How does an antibody grip a surface where charged side chains, aromatic rings and bare backbone lie side by side? Polar groups give up water when buried and need partners in return, while rings need room to pack. That is the problem posed by this site on an H-type lectin domain-containing protein from Terfezia boudieri.

Target: MSTGQEFSLSLKVDSGTWSTENVRDGHPVGKTEGRILFSQKFTSVPTVIVSLTSADVSKEFNFRLKVFASHVNLEGFTVHANSWADTKIHSCGVSWLAIGH

Starting antibody Fv: VH: QVQLQQSGPELEKPGASVKISCKASGYTFTDYDMNWVKQSHGKSLEWIGLIRPAYGDTSYNQKFRGKATLTVDKSSSTAYMDLLSLTSEDSAVYFCARDKFLTTVLAYWGSGTPVTVSS VL: DIELTQSPAIMSASPGEKVTMTCSASSSVGYVHWYQQKSGTSPKRWIYDTSNLASGVPGRFSGSGSGNSYSLTISSVEAEDDATYYCQQYSGDKYTFGSGTKVEIK

Co-folded model of the target and the binder:
Amino acid sequence: MSTGQEFSLSLKVDSGTWSTENVRDGHPVGKTEGRILFSQKFTSVPTVIVSLTSADVSKEFNFRLKVFASHVNLEGFTVHANSWADTKIHSCGVSWLAIGH
Amino acid sequence: QVQLQQSGPELEKPGASVKISCKASGYTFTDYDMNWVKQSHGKSLEWIGLIRPAYGDTSYNQKFRGKATLTVDKSSSTAYMDLLSLTSEDSAVYFCARDKFLTTVLAYWGSGTPVTVSS
Amino acid sequence: DIELTQSPAIMSASPGEKVTMTCSASSSVGYVHWYQQKSGTSPKRWIYDTSNLASGVPGRFSGSGSGNSYSLTISSVEAEDDATYYCQQYSGDKYTFGSGTKVEIK
Repeated sequence: MSTGQEFSLSLKVDSGTWSTENVRDGHPVGKTEGRILFSQKFTSVPTVIVSLTSADVSKEFNFRLKVFASHVNLEGFTVHANSWADTKIHSCGVSWLAIGH
Repeated sequence: QVQLQQSGPELEKPGASVKISCKASGYTFTDYDMNWVKQSHGKSLEWIGLIRPAYGDTSYNQKFRGKATLTVDKSSSTAYMDLLSLTSEDSAVYFCARDKFLTTVLAYWGSGTPVTVSS
Repeated sequence: DIELTQSPAIMSASPGEKVTMTCSASSSVGYVHWYQQKSGTSPKRWIYDTSNLASGVPGRFSGSGSGNSYSLTISSVEAEDDATYYCQQYSGDKYTFGSGTKVEIK
């Protein structure tokens, strides 16, 4: 961490990856989620961005996928990879980034 | 309004099978998973599994694989659960339940179907 | 799989008393949901996302917690609160319910 003391705030960044395969086996399901813990706690609730990096999707059905973060606190967040209706997502991978203090 | 109407009470003998129905109304049946939950008398709720009505895929709690089979009839917006090889441990009330969109809370519940397996 | 353990299994209270029940998860989770079930009826959504009261739930109810430990509190119980309360989580692709806390009002 830099020792620049002219500002009272130190910005922390944490990042990683996640896959639906970490938490489910077998068939596609509509909702898949997991809990991700930061490598160190933040001092205030960080901003989290989740980005799709891969999706294995059935060619026979419509594509419907929402990846997002929820329940963000000082220690971690809940990552989601959700589909609905007739969509069949075999697997989905994401990268995530947390920025805060 | 979302409504889940379940079939009535069942009284069966050990070794028999039973089929329970859950008729959905007030929403697009194929847009949401249908969940099934067991409640034994004096015991907690146990999630049995779910079915995706659009294409019939199922996901089961491992405890209920081989015991329960989930199906749907899209034309009647009805979900079914078959319980096989009944024993006294299958005596319970069985609920169908649906989530709110993109949430993990089961917001809509059927009235429950009691199943009694006489010894 | 996540296991949810509720404590106590049964409690008694007089009208006006404060009661608190707990829901412990076998690993760190981000939230729980709570259901109220009165005898002979279906469970009802009661508290969602740890602390949000469902529509029609009296303000004497509250929920809190993080990580492995969550609680439901009734600040001043009333006779209509006589019920069993269940916590619930969703992990991966599976629903998990707690063992339940039965509240008996004297």

All structures and binding effects here are computed estimates that experiments would have to confirm. Numbering runs sequentially along each chain. Residues marked heavy or light are the antibody's, and all others are the target's. Each mutant is made from, and compared with, the template: the best design so far.

Heavy Leu102, in CDR-H3, packs against the target's Asn82. What does the larger ring of heavy L102F do?

Prediction: The mutant ranks far worse and cannot be placed reliably on the target. A rigid ring may be hard to accommodate here.

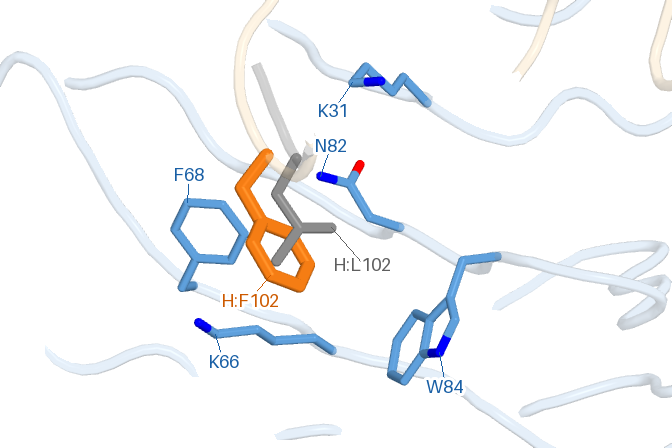
Heavy L102F near Lys66, Asn82 and Trp84, with the old side chain gray, the new one orange and the target blue. Here and below, any dashes link polar atoms that lie close in one sampled model; the text counts only contacts that most of the models share.

What about the smaller heavy L102V, together with light Y95R in CDR-L3, where tyrosine hydrogen-bonds to Lys31?

Prediction: This pair ranks far worse, and its binding geometry is uncertain. Arginine may repel Lys31, or valine may fall short of Asn82; the effects cannot be separated.

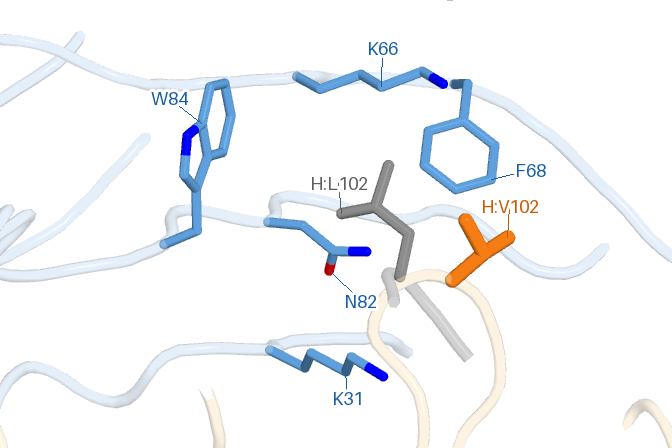
Heavy L102V near Lys66, Asn82 and Trp84.

Heavy Asp99 forms a salt bridge with Lys31, while light Asp49, in CDR-L2, packs on and hydrogen-bonds to His71. How do heavy D99Y and light D49Y fare together?

Prediction: They rank far worse, yielding no dependable complex. Both replace a compact acid with a bulky neutral ring, and either could be responsible.

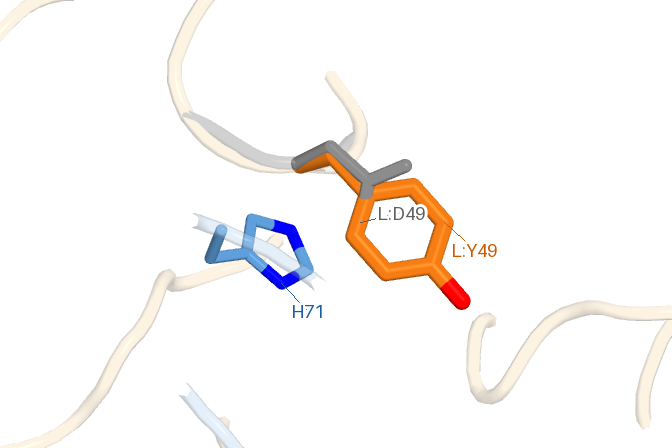
Light D49Y, overlaid on the template's pose, beside His71.

Light Tyr31, in CDR-L1, hydrogen-bonds to Glu33 and packs against it and His71. What follows from light Y31N?

Prediction: Again the mutant ranks far worse, with its placement unresolved. Asparagine can donate hydrogen bonds but probably lacks the ring's reach and packing surface.

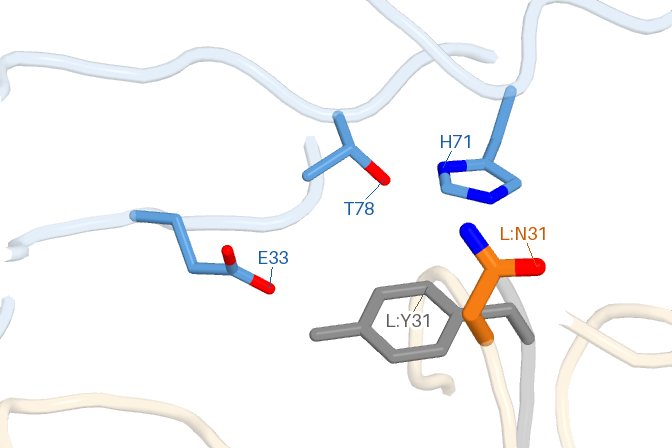
Light Y31N, overlaid on the template's pose, near Glu33 and His71.

Light Tyr90, in CDR-L3, lies against Lys31 and Glu33 and hydrogen-bonds to the Lys31 backbone. Where does light Y90H leave us?

Prediction: It ranks better and becomes the template. Histidine keeps both packing partners and hydrogen-bonds to Glu33 instead, suggesting that a smaller polar ring suits this acid. Heavy Asp57 also gains packing on Pro28.

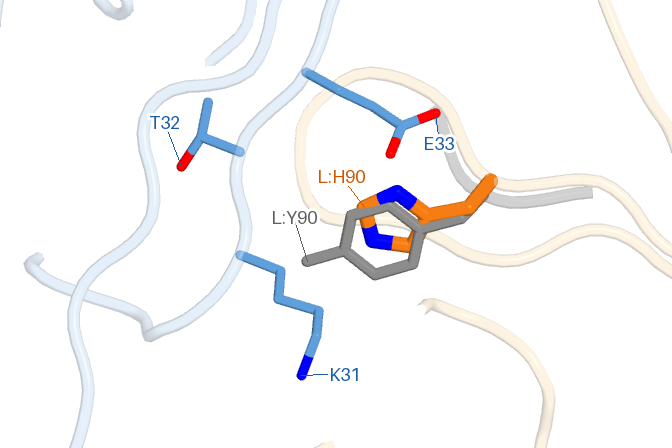
Light Y90H beside Lys31, Thr32 and Glu33.

Heavy Thr104, in CDR-H3, only grazes Lys31 and Glu33. What happens with heavy T104Y?

Prediction: The design ranks worse. Tyrosine packs on both and hydrogen-bonds to Asn82 and the Thr32 backbone, but light His90 loses its packing on Lys31, and light Asp93 on Arg24. The ring may gain contacts at its neighbours' expense.

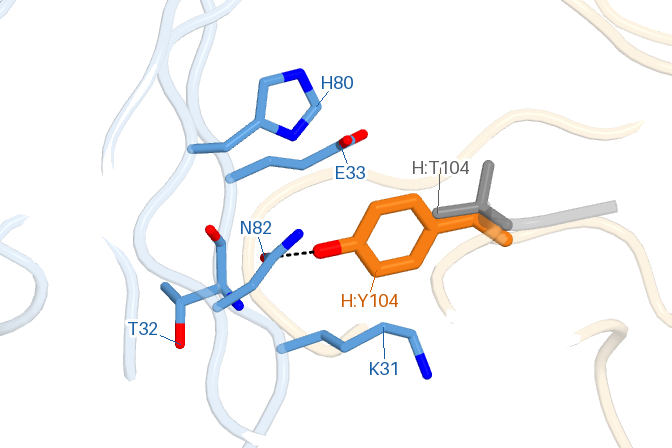
Heavy T104Y among Lys31, Thr32, Glu33 and Asn82.

Heavy Tyr55, in CDR-H2, packs on Pro28, Asp86, Thr87 and Lys88, and hydrogen-bonds to the backbones of Pro28 and Thr87. What does removing its hydroxyl through heavy Y55F do?

Prediction: The ranking is about the same, so the template stays. Phenylalanine loses the hydrogen bonds and Pro28, but keeps the other packing and adds Phe61. The ring seems to matter more than the hydroxyl, though a new salt bridge from heavy Asp33 to Lys31 may compensate.

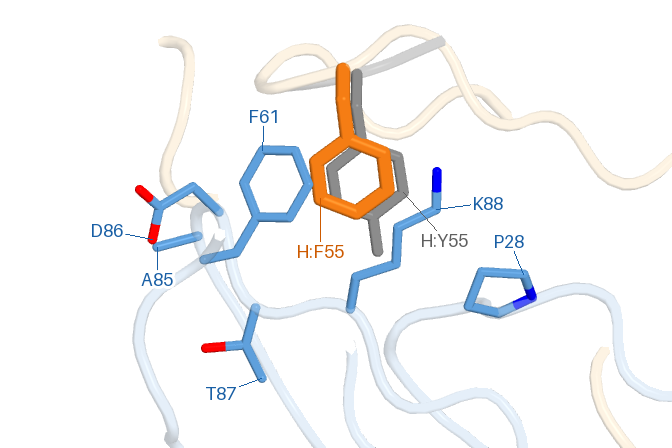
Heavy Y55F near Pro28, Phe61 and Asp86 through Lys88.

In the current template, heavy Leu102 rests against Lys66. How does heavy L102Q compare?

Prediction: Glutamine ranks better and is carried forward. It hydrogen-bonds to Asn82 and packs on Trp84; a flexible chain with an amide tip plausibly suits these partly polar surroundings better than a hydrocarbon. Elsewhere, heavy Arg65 and light Lys94 gain salt bridges to Asp25.

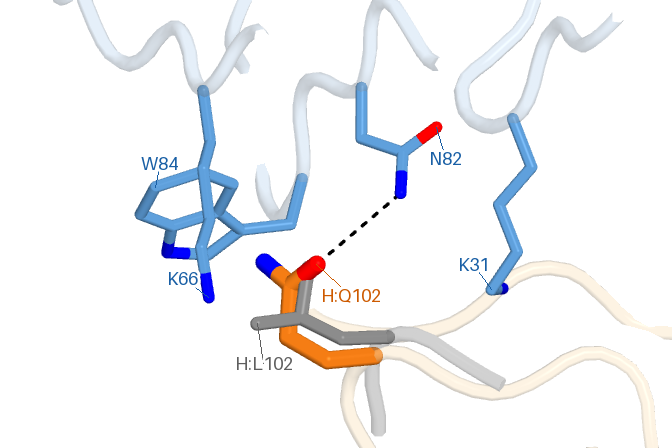
Heavy L102Q among Lys66, Asn82 and Trp84.

In CDR-H3, heavy Lys100 has no lasting target contact, and heavy Thr103 just brushes Lys31. What comes of heavy K100E with heavy T103N?

Prediction: Together they rank better, giving a new template. Heavy Glu100 hydrogen-bonds to Lys31 through its own backbone, heavy Asn103 remains peripheral, and heavy Thr104 now packs on Lys31, although the heavy Arg65 salt bridge goes. Reversing a positive charge near a lysine may help, but neither mutation is tested alone.

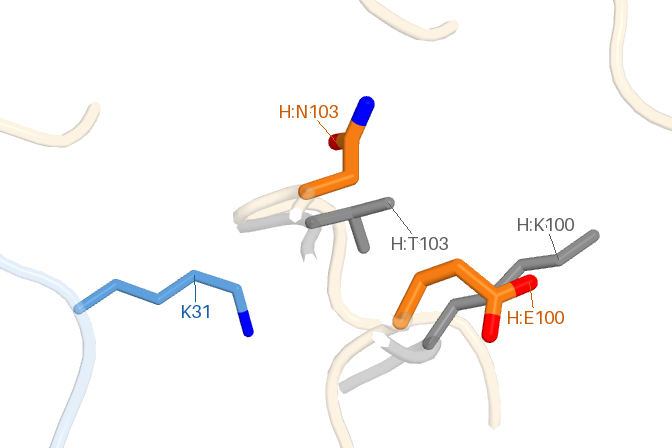
Heavy K100E and heavy T103N near Lys31.

Heavy Phe101, in CDR-H3, packs against Trp84. What is the effect of heavy F101Q?

Prediction: This one ranks worse. Glutamine still meets Trp84, but heavy Gln102 loses its hydrogen bond to Asn82. An aromatic ring probably fits the tryptophan more closely and steadies the loop.

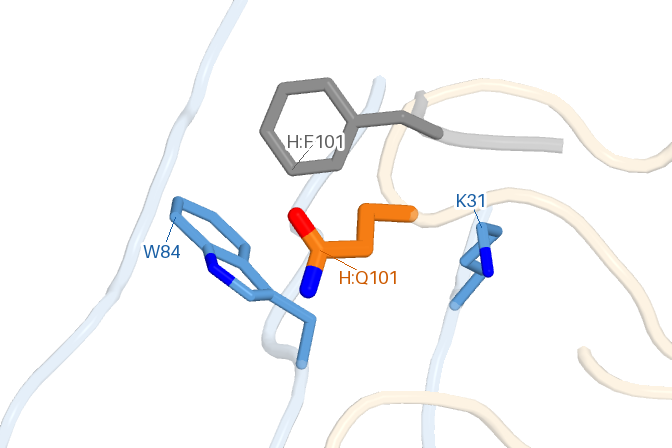
Heavy F101Q near Lys31 and Trp84.

Light Tyr31 still engages Glu33 and His71, while light Asn52, in CDR-L2, makes no consistent contact. How do light Y31F and light N52K perform together?

Prediction: The combination ranks worse. Phenylalanine packs on His71 and Thr78 but loses Glu33, and the lysine finds no stable partner. The bond from heavy Gln102 to Asn82 also disappears. This mutant alone cannot divide the blame.

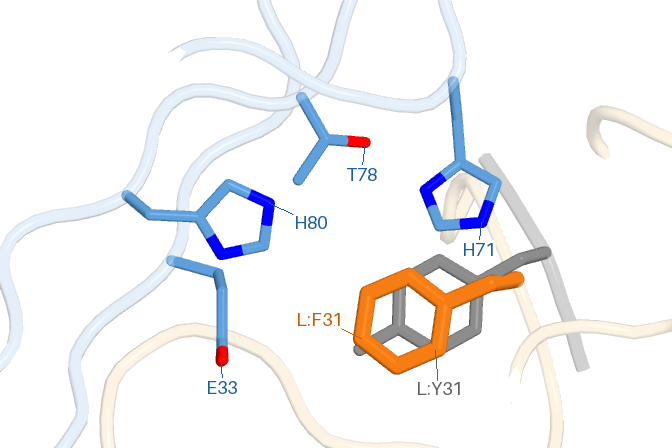
Light Y31F near Glu33, His71 and Thr78.

And light Y31F by itself, altering only the tyrosine that meets Glu33 and His71?

Prediction: It too ranks worse. Packing on both survives, but the hydrogen bond to Glu33 does not. Taken with the asparagine mutant, this suggests that ring and hydroxyl both contribute.

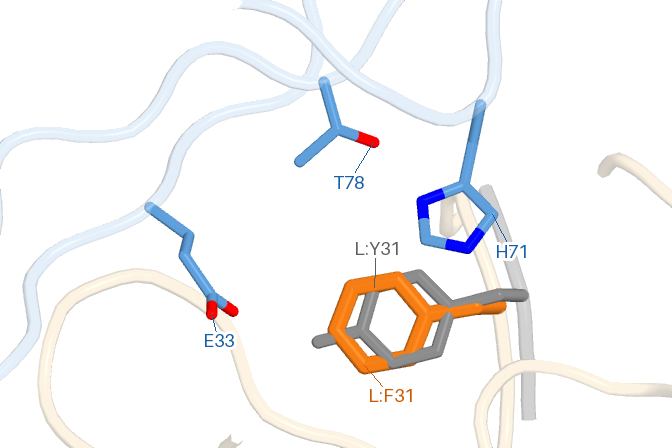
Light Y31F beside Glu33 and His71.

Heavy Asn103 makes only glancing contact with Lys31. What does heavy N103Y bring?

Prediction: It ranks worse than the template. Tyrosine engages Lys31 no further, and heavy Gln102 lets go of Asn82, perhaps because the added bulk shifts the loop.

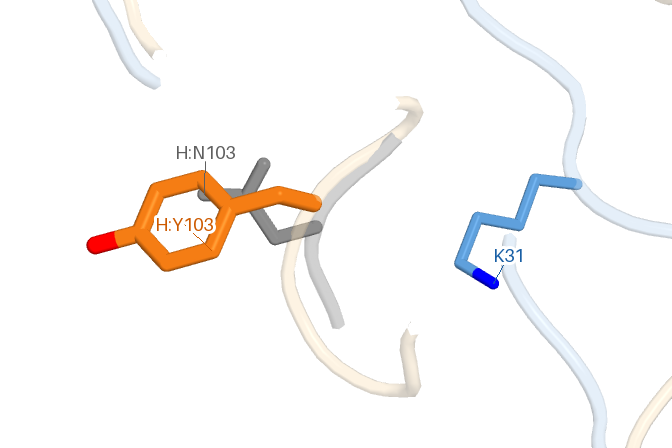
Heavy N103Y near Lys31.

Light Ser91, in CDR-L3, scarcely reaches Glu33. What about introducing an acid with light S91D?

Prediction: The ranking hardly moves, and the template is retained. Aspartate only skims Glu33, Gly34 and Arg35, probably too loosely for its charge to matter much.

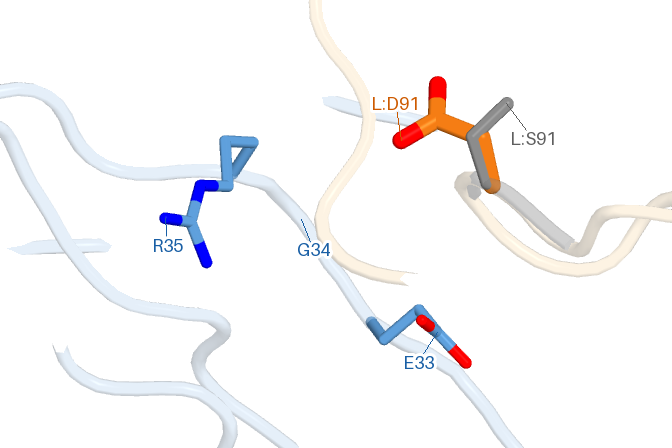
Light S91D near Glu33, Gly34 and Arg35.

Return to heavy Phe101 and its packing on Trp84. How does heavy F101E fare?

Prediction: Glutamate ranks worse, although it touches Trp84 and its backbone hydrogen-bonds to Lys31. As with glutamine, a slender polar chain seems a poor substitute for the ring.

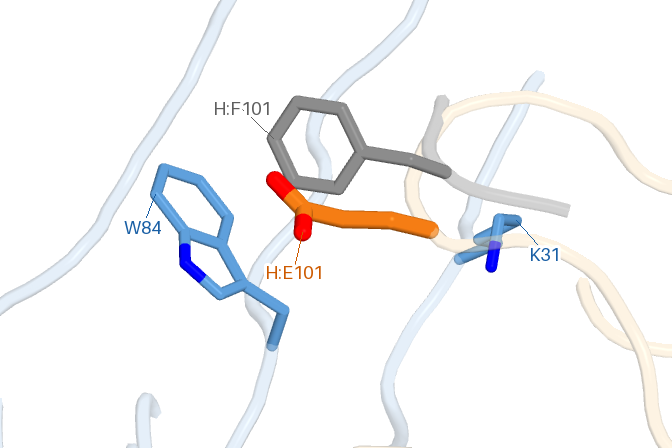
Heavy F101E beside Lys31 and Trp84.

Heavy Arg52, in CDR-H2, packs on Val29 and Trp84, and hydrogen-bonds to the Ser83 side chain and the backbones of Val29, Ser83 and Thr87. What does the charge reversal heavy R52E do?

Prediction: The result ranks far worse. Glutamate keeps the Val29 packing and bonds to the Gly30 backbone, but arginine's network vanishes, as does the backbone bond between heavy Asp31 and Ala85. A carboxylate cannot donate hydrogen bonds as arginine does, which likely explains much of the loss.

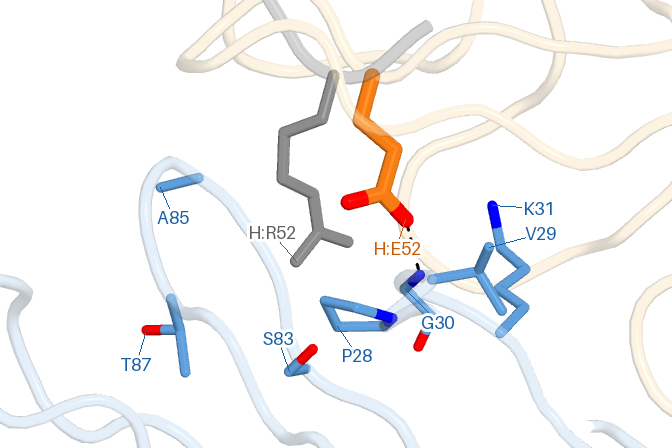
Heavy R52E among Val29, Gly30, Ser83 and Thr87.

Also in CDR-H2, heavy Leu50 packs on Val29 and heavy Ala54 on Asp86. What happens with heavy L50G plus heavy A54R?

Prediction: This mutant ranks far worse. Glycine loses Val29, and arginine packs on Ala85 and Asp86 without forming a salt bridge. Heavy Asp31 loses its bond to Ala85, and heavy Asp57 its salt bridge to Lys88. A cavity, crowding or both could be the cause.

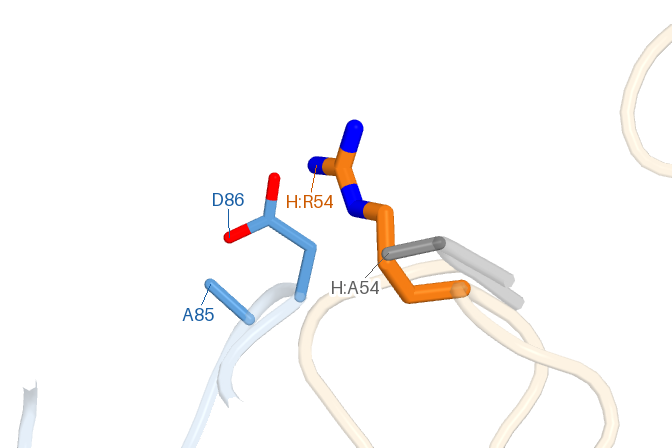
Heavy A54R beside Ala85 and Asp86.

The best design overall carries light Y90H with heavy K100E, L102Q and T103N. It ranks far better than the start, and its interface is predicted with confidence.

Final design: VH: QVQLQQSGPELEKPGASVKISCKASGYTFTDYDMNWVKQSHGKSLEWIGLIRPAYGDTSYNQKFRGKATLTVDKSSSTAYMDLLSLTSEDSAVYFCARDEFQNTVLAYWGSGTPVTVSS VL: DIELTQSPAIMSASPGEKVTMTCSASSSVGYVHWYQQKSGTSPKRWIYDTSNLASGVPGRFSGSGSGNSYSLTISSVEAEDDATYYCQQHSGDKYTFGSGTKVEIK

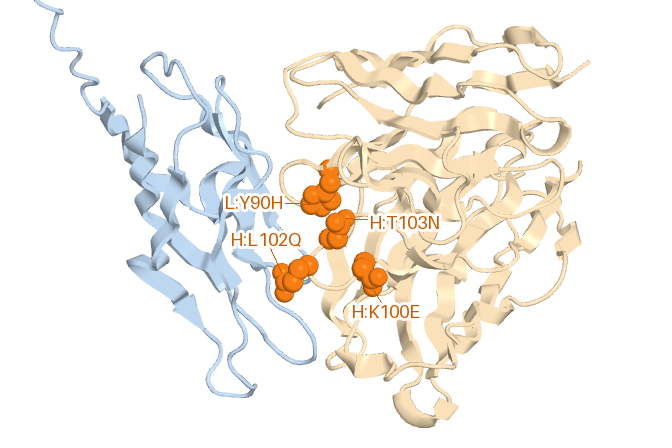
The final complex, with the target pale blue, the antibody pale orange and the side chains that differ from the start as orange spheres.

So what does this target want? Around Lys31, the predictions favor the acidic CDR-H3 that contains heavy Asp99 and Glu100, though neither is tested alone. At Glu33 they favor rings that can hydrogen-bond, light Tyr31 and His90, while light Asp49 partners His71. Trp84 is best served by aromatic heavy Phe101, and Asn82 by the flexible amide of heavy Gln102. Along Val29 and the Ser83 to Lys88 loop, they favor heavy Arg52 as a hydrogen-bond donor and either tyrosine or phenylalanine at heavy 55.

The predictions argue against large rings at heavy 102 through 104, polar replacements for heavy Phe101, an acid at heavy 52, and stripping light Tyr31 of its ring or hydroxyl. Paired mutations also suggest, less certainly, keeping heavy Leu50, heavy Ala54 and light Tyr95. A new contact is worth judging by what it does to those already in place.